Mutations in a minibinder against electron transfer flavoprotein subunit beta

The starting design, a 68-residue minibinder, sat against electron transfer flavoprotein subunit beta from Bradyrhizobium diazoefficiens using three strands, a long loop and a helix. None of the binders was made or assayed, so all structures and outcomes are computational predictions.

Target sequence: MKVLVPVKRVVDYNVKVRVKGDGSGVELANVKMSMNPFDEIAVEEALRLKEGGKATEVVVVSIGPAQASETIRTGLAMGADRGILVKAEGTVEPLAVAKILKKVAEEEQPGLIILGKQAIDDDSNQTGQMLAALLGWSQATFASKLEVEGSDFKVTREVDGGLQTVKLKGPAIVTTDLRLNEPRYASLPNIMKAKKKPIAEKTVADYGVDVTARLEVLKTTEPAGRKAGVKVKDVAELVSKLKNEAGVL

Starting binder sequence: GRVDVEFDHESSDGREIYVEGRADPEEGEVWIKRLYYADENSDYVDFSDDDLEAIYREAIRLAERALQ

The two are predicted to dock like this:
Amino acid sequence: MKVLVPVKRVVDYNVKVRVKGDGSGVELANVKMSMNPFDEIAVEEALRLKEGGKATEVVVVSIGPAQASETIRTGLAMGADRGILVKAEGTVEPLAVAKILKKVAEEEQPGLIILGKQAIDDDSNQTGQMLAALLGWSQATFASKLEVEGSDFKVTREVDGGLQTVKLKGPAIVTTDLRLNEPRYASLPNIMKAKKKPIAEKTVADYGVDVTARLEVLKTTEPAGRKAGVKVKDVAELVSKLKNEAGVL
Amino acid sequence: GRVDVEFDHESSDGREIYVEGRADPEEGEVWIKRLYYADENSDYVDFSDDDLEAIYREAIRLAERALQ
Repeated sequence: MKVLVPVKRVVDYNVKVRVKGDGSGVELANVKMSMNPFDEIAVEEALRLKEGGKATEVVVVSIGPAQASETIRTGLAMGADRGILVKAEGTVEPLAVAKILKKVAEEEQPGLIILGKQAIDDDSNQTGQMLAALLGWSQATFASKLEVEGSDFKVTREVDGGLQTVKLKGPAIVTTDLRLNEPRYASLPNIMKAKKKPIAEKTVADYGVDVTARLEVLKTTEPAGRKAGVKVKDVAELVSKLKNEAGVL
Repeated sequence: GRVDVEFDHESSDGREIYVEGRADPEEGEVWIKRLYYADENSDYVDFSDDDLEAIYREAIRLAERALQ
């Protein structure tokens, strides 16, 4: 089956402190952008399904500015087959994202969509639920294990007091939990291959989706505040996991 | 064995590239955790094949020295 993986470009929490080359002090690099870590887990799971013979093609999609192609290219460097960039300027609200992804899914006809449960810099974790409702597809959220059984799926997730396993009829949507897997480092051969892998460019107009904002942000300027919608404990735990994984490989 | 490596590489156009990853000199393999121009705010850029080959060789050389 084909697996579609939506990915988002976010602020990278992994700031590297470096000593300047002349030894004069500490260099603070510019704030880096990277793939949302929950979406890295989604890409990794799709690649494991492909390596296990359960998926035939992994397609990475991102909705955003032209620079979102960098995030797609990261997924291609991990081993994904091709990318789709849906160009959109500014903030795209979750319902508009879900409508765009519905159109992409209708064109691509995936058997499975895997996406991160939330973005680390965004207040919304509703995209997967909205997408499932718009497509009329089965869904399971916060997967800690995913198994493919023909065109159907078994998803295990942690709940209070234990584990819950559900069966989904395909096609299906699955959102990731940090416990699902540990994303791979890109091999240098895969980075070289990723330069040549195709990224199809689309516009929001190509899908006929209205992305006009339905919210107006009036104030966002608390210096110590966090972005709304991101669950602080989950983000902090994920960042700690990513910072510690250098010793795992 | 696999060895963690971290270094700066000067690109063919004179820019500094930060490299972080892991190398296995016995298997001849290199994996990348971070690869970016030090003066940019992006995680991934389109590096030349020559720069990627030079990064490969340096990562292997550093790992070999670490295992000696």

In the binder's third strand, V30 and I32 formed backbone hydrogen bonds with target L188 and A186, while W31 lay against target Y185 and S187. The following loop reached target K32, M33 and E70, and the helix covered target L188, I191 and M192. Acidic residues in the first two strands paired with target K16 and R18. Each design below was compared with its parent, the best binder up to that point.

Y18H+I32V+Y44D weakened predicted binding and was discarded. Binder position 18, in the second strand, lost contact with target K16 and R18, whereas V32 kept the contacts of isoleucine. Loop residue 44 left target R73 and I191, forming a salt bridge with K195 but also meeting the like-charged E70. The pose shifted, and no single mutation could be blamed.

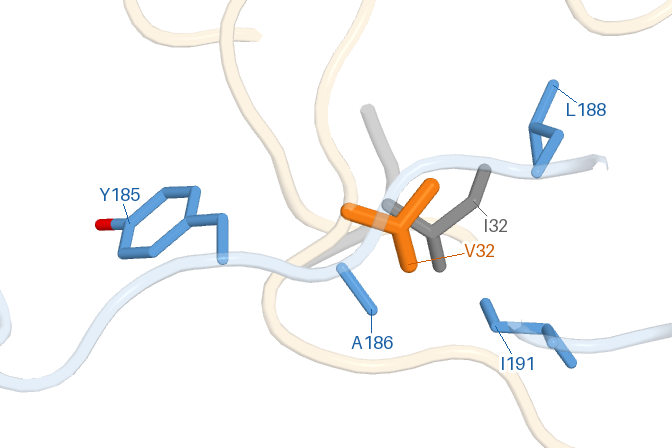
I32V with target Y185, A186, L188 and I191, showing the old side chain in gray, the new in orange and target residues in blue. Dashes in these pictures mark polar contacts in a single prediction; the text follows the consensus of the predictions, so the two can differ.

S42A+F47Y, both in the loop, was predicted to be harmful and was not kept. Alanine still touched target E70 but lacked the hydroxyl that had hydrogen-bonded to it. Binder position 47 retained its backbone bond to target K195, making the lost hydroxyl a plausible, though unisolated, cause.

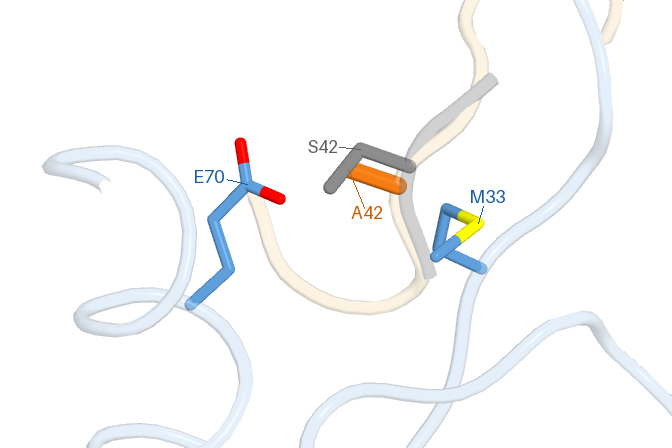
S42A beside target M33 and E70.

With I32A alone, predicted binding was stronger, and this design became the parent. The backbone bond to target A186 survived, while side-chain contacts with L188 and I191 disappeared. Binder L35 now reached target I191, and binder W31 reached target A186, suggesting that the strand had settled differently and neighboring residues had taken over the packing.

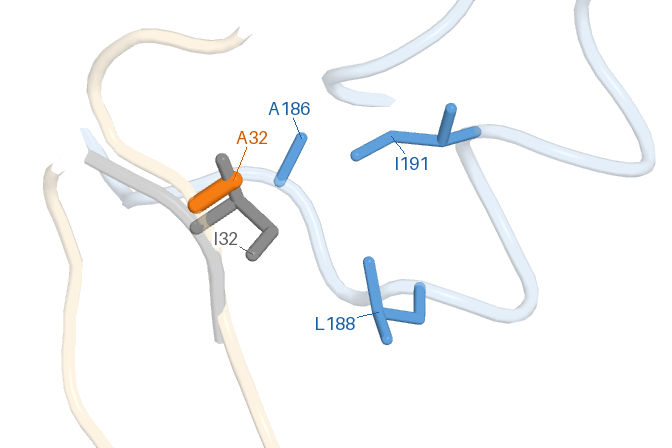
I32A with target A186, L188 and I191.

R2W+D46E+F47R made predicted binding much weaker and was dropped. Binder position 2 had no consistent contact in either form. In the long loop, E46 lost the contact of aspartate with target K195, while R47 kept the backbone bond to it. An arginine near that lysine may have been unfavorable, but the contacts did not explain so large a loss.

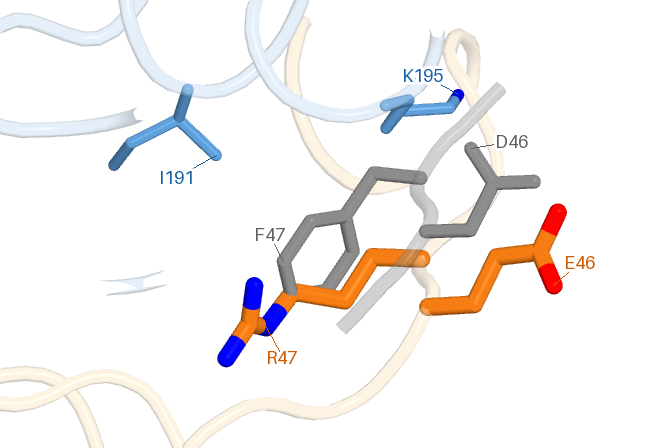
F47R and D46E near target I191 and K195.

For R22F+N41W+S48W, predicted binding was weaker, and the parent stayed. Second-strand position 22 still lay against target Y185, and loop position 48 still only grazed target K195. Binder W41 exchanged a hydrogen bond to target R9 for one to N30 and added contact with K32. Meanwhile, binder W31 lost target Y185 and A186, so the added bulk may have disturbed the third strand.

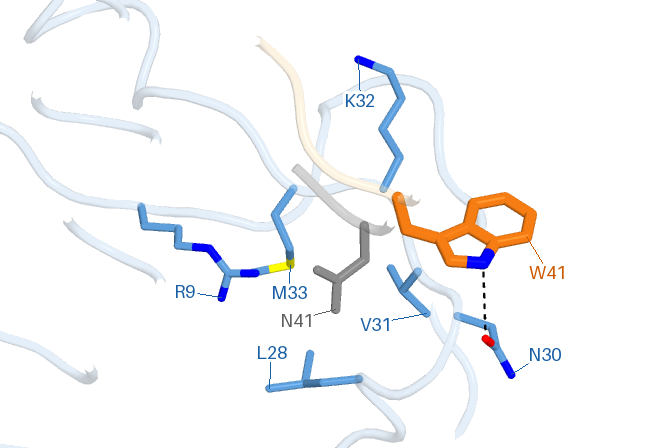
N41W among target R9, L28, N30, V31, K32 and M33.

R34K, in the third strand, was predicted to be harmful and was set aside. Lysine preserved the salt bridge with target D12, but binder S42 lost its hydrogen bond to target E70, and binder D43 came close to that same acid. The cost may therefore have arisen indirectly, in the loop.

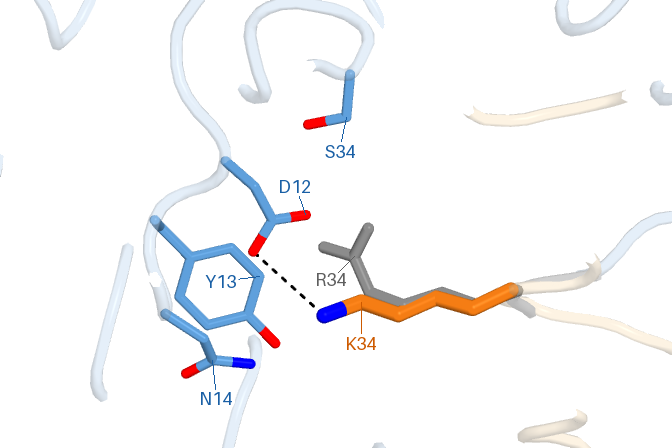
R34K with target D12, Y13, N14 and S34.

N41P+D46G strengthened predicted binding and was carried forward. Asparagine had contacted target R9, N30, V31 and M33, whereas proline rested against K32. Glycine gave up contact with target K195, and binder V45 gained one with target E70. Proline restricts a backbone and glycine frees it, so the pair may have favored a better-fitting loop shape, although neither was examined alone.

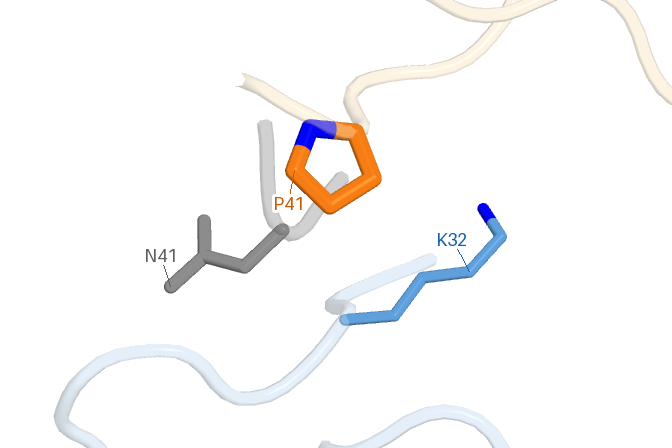
N41P beside target K32, with the old binder superimposed on the new pose.

R34W+A38S+E40A was predicted to be slightly helpful and gave the next parent. Binder position 34 traded its salt bridge with target D12 for contact with N14, and no longer held a positive charge near target K32. In the loop, S38 gained hydrogen bonds to target R18 and N30, the latter through backbone, and A40 removed an acid near target E70. Either reduced repulsion or the new bonds could have contributed.

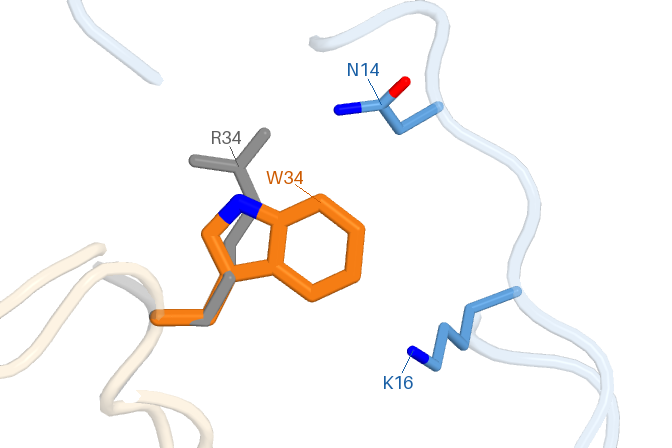
R34W near target N14 and K16, with the old binder superimposed on the new pose.

D8N+R22Q left predicted binding about the same and was not adopted. First-strand residue 8 lost its salt bridge with target R18, while glutamine lay against target Y185 as arginine had. Neither binder charge appeared essential.

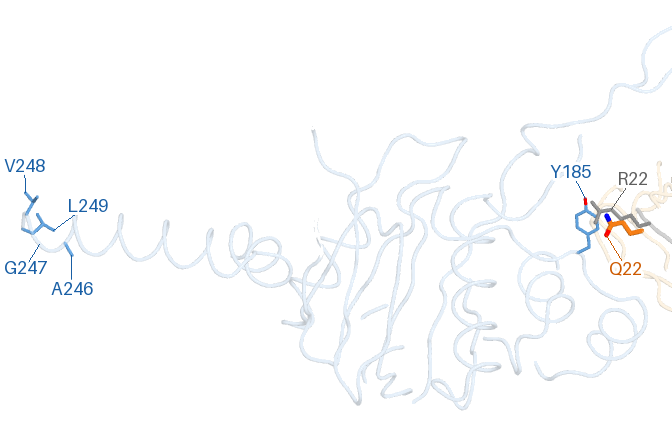
R22Q with target Y185, A246, G247, V248 and L249.

The combination R22Q+Y37F+Y44F was predicted to be harmless but did not replace the parent. Binder Q22 added a hydrogen bond to the backbone of target L249, and third-strand position 37 made no lasting contact either way. Binder F44 kept the contacts of tyrosine with target T74, A77, A186 and I191, suggesting that this largely nonpolar patch had little need of the hydroxyl.

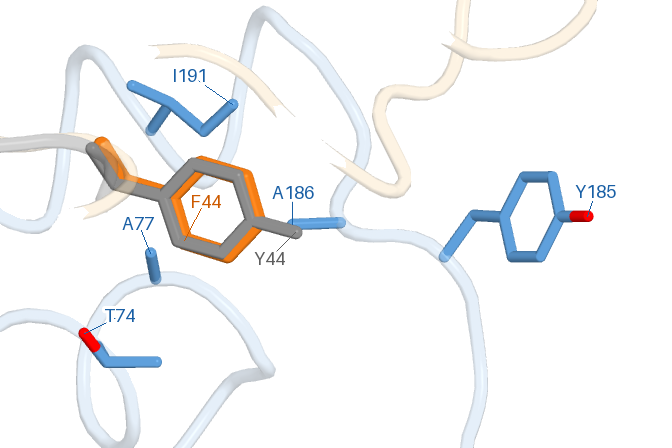
Y44F among target T74, A77, Y185, A186 and I191.

After V3W+E16H+A32F, predicted binding was essentially unchanged, and the parent was retained. Binder W3, in the first strand, brushed target L249, and H16, in the second, touched target V19 instead of pairing with R18. Binder F32 kept its backbone bond and regained target L188 and I191. A large residue was thus tolerated here, albeit with two other mutations and a shifted pose.

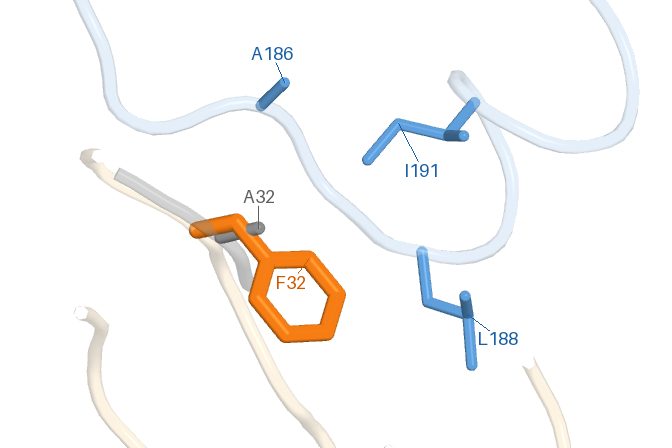
A32F with target A186, L188 and I191.

S42L gave weaker predicted binding and was discarded. Leucine touched target M33, S34, E70 and T71 but could not supply the hydrogen bond of serine to E70. Together with the earlier alanine design, this suggested that a polar partner for the carboxylate mattered more than wider contact.

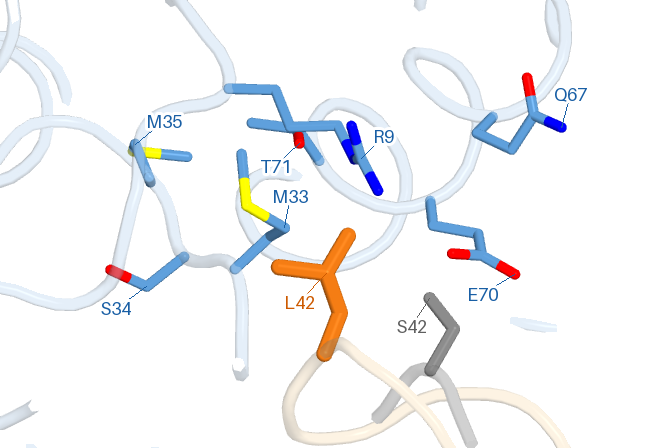
S42L among target R9, M33, S34, M35, Q67, E70 and T71.

On its own, D8N was predicted to be harmless, and the parent stood. The salt bridge to target R18 vanished, as did those from binder E6 and E16 to target K16 and R18. These ion pairs seemed to contribute little net benefit.

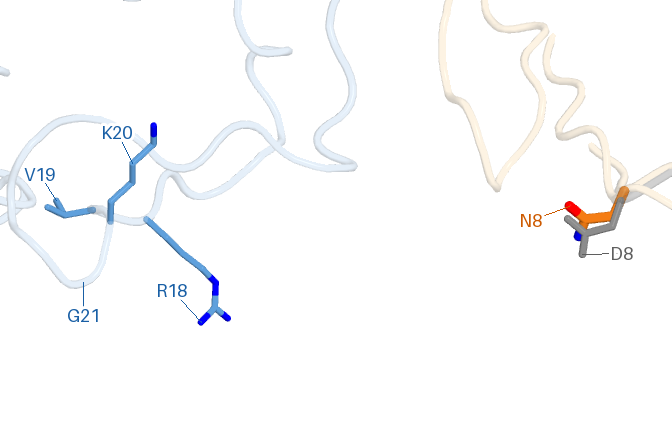
D8N near target R18, V19, K20 and G21.

With G21A+W31Q+P41E, predicted binding was far weaker, and the design was rejected. Second-strand position 21 lost a marginal contact with target Y185. Glutamine only skimmed target Y185, A186 and S187, which tryptophan had covered. Binder E41 kept little of the contact of proline with target K32 and lacked a backbone bond to M33 seen in this model of the parent. Losing the broad ring, the loop constraint or both could have been responsible.

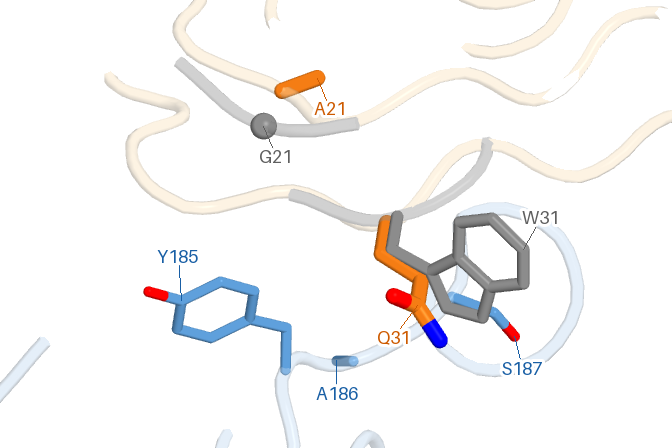
W31Q and G21A with target Y185, A186 and S187.

V30M had no appreciable effect on predicted binding and was not kept. Methionine preserved the backbone bond to target L188 without the side-chain contact of valine, suggesting that the backbone mattered more at this position.

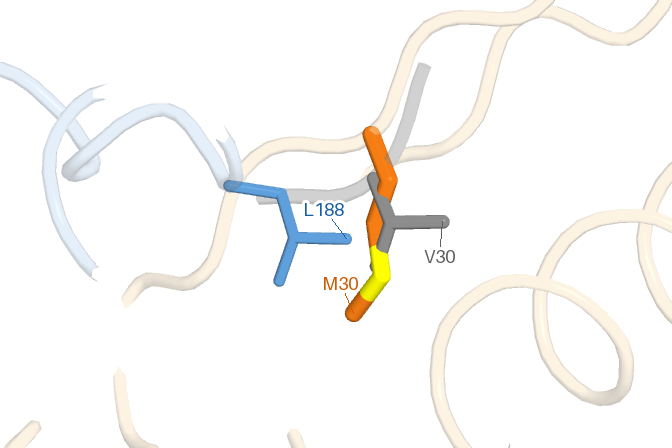
V30M beside target L188.

The best design overall carried I32A+R34W+A38S+E40A+N41P+D46G. Its predicted binding was far stronger than that of the starting design, and its interface was modelled with confidence.

Final binder sequence: GRVDVEFDHESSDGREIYVEGRADPEEGEVWAKWLYYSDAPSDYVGFSDDDLEAIYREAIRLAERALQ

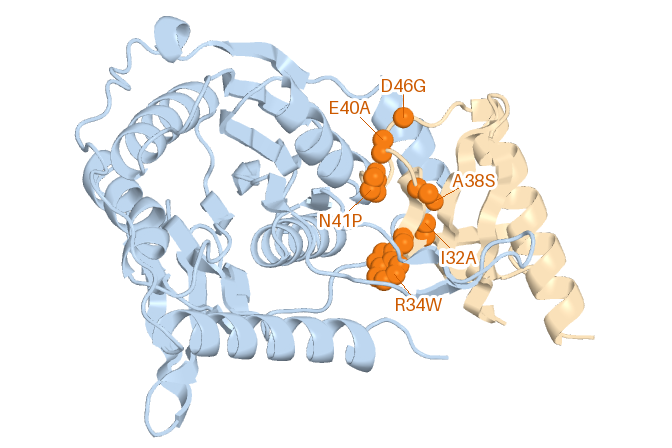
The final complex, with the target in pale blue, the binder in pale orange and side chains that differ from the start as orange spheres.

Overall, the predictions favored a binder strand bonded through its backbone at positions 30 and 32 to target L188 and A186. Alanine was preferred to isoleucine at 32, although small size was not a strict requirement. Around this strand, the favored designs placed the broad aromatic W31 over target Y185 to S187, an aromatic ring at 44 against target T74, A77 and I191, and hydrophobic L35, L52 and Y56 on the patch formed by target L188, I191 and M192.

In the binder loop, the predictions favored serine at 42 as a hydrogen-bond donor to target E70, and proline at 41 together with glycine at 46. Binder W34, S38 and A40 were slightly favored as a group, while the charges at 8 and 22 appeared dispensable. The predictions argued against nonpolar residues at 42, against lysine in place of arginine at 34 and, most strongly, against the combinations containing W31Q and P41E or D46E and F47R.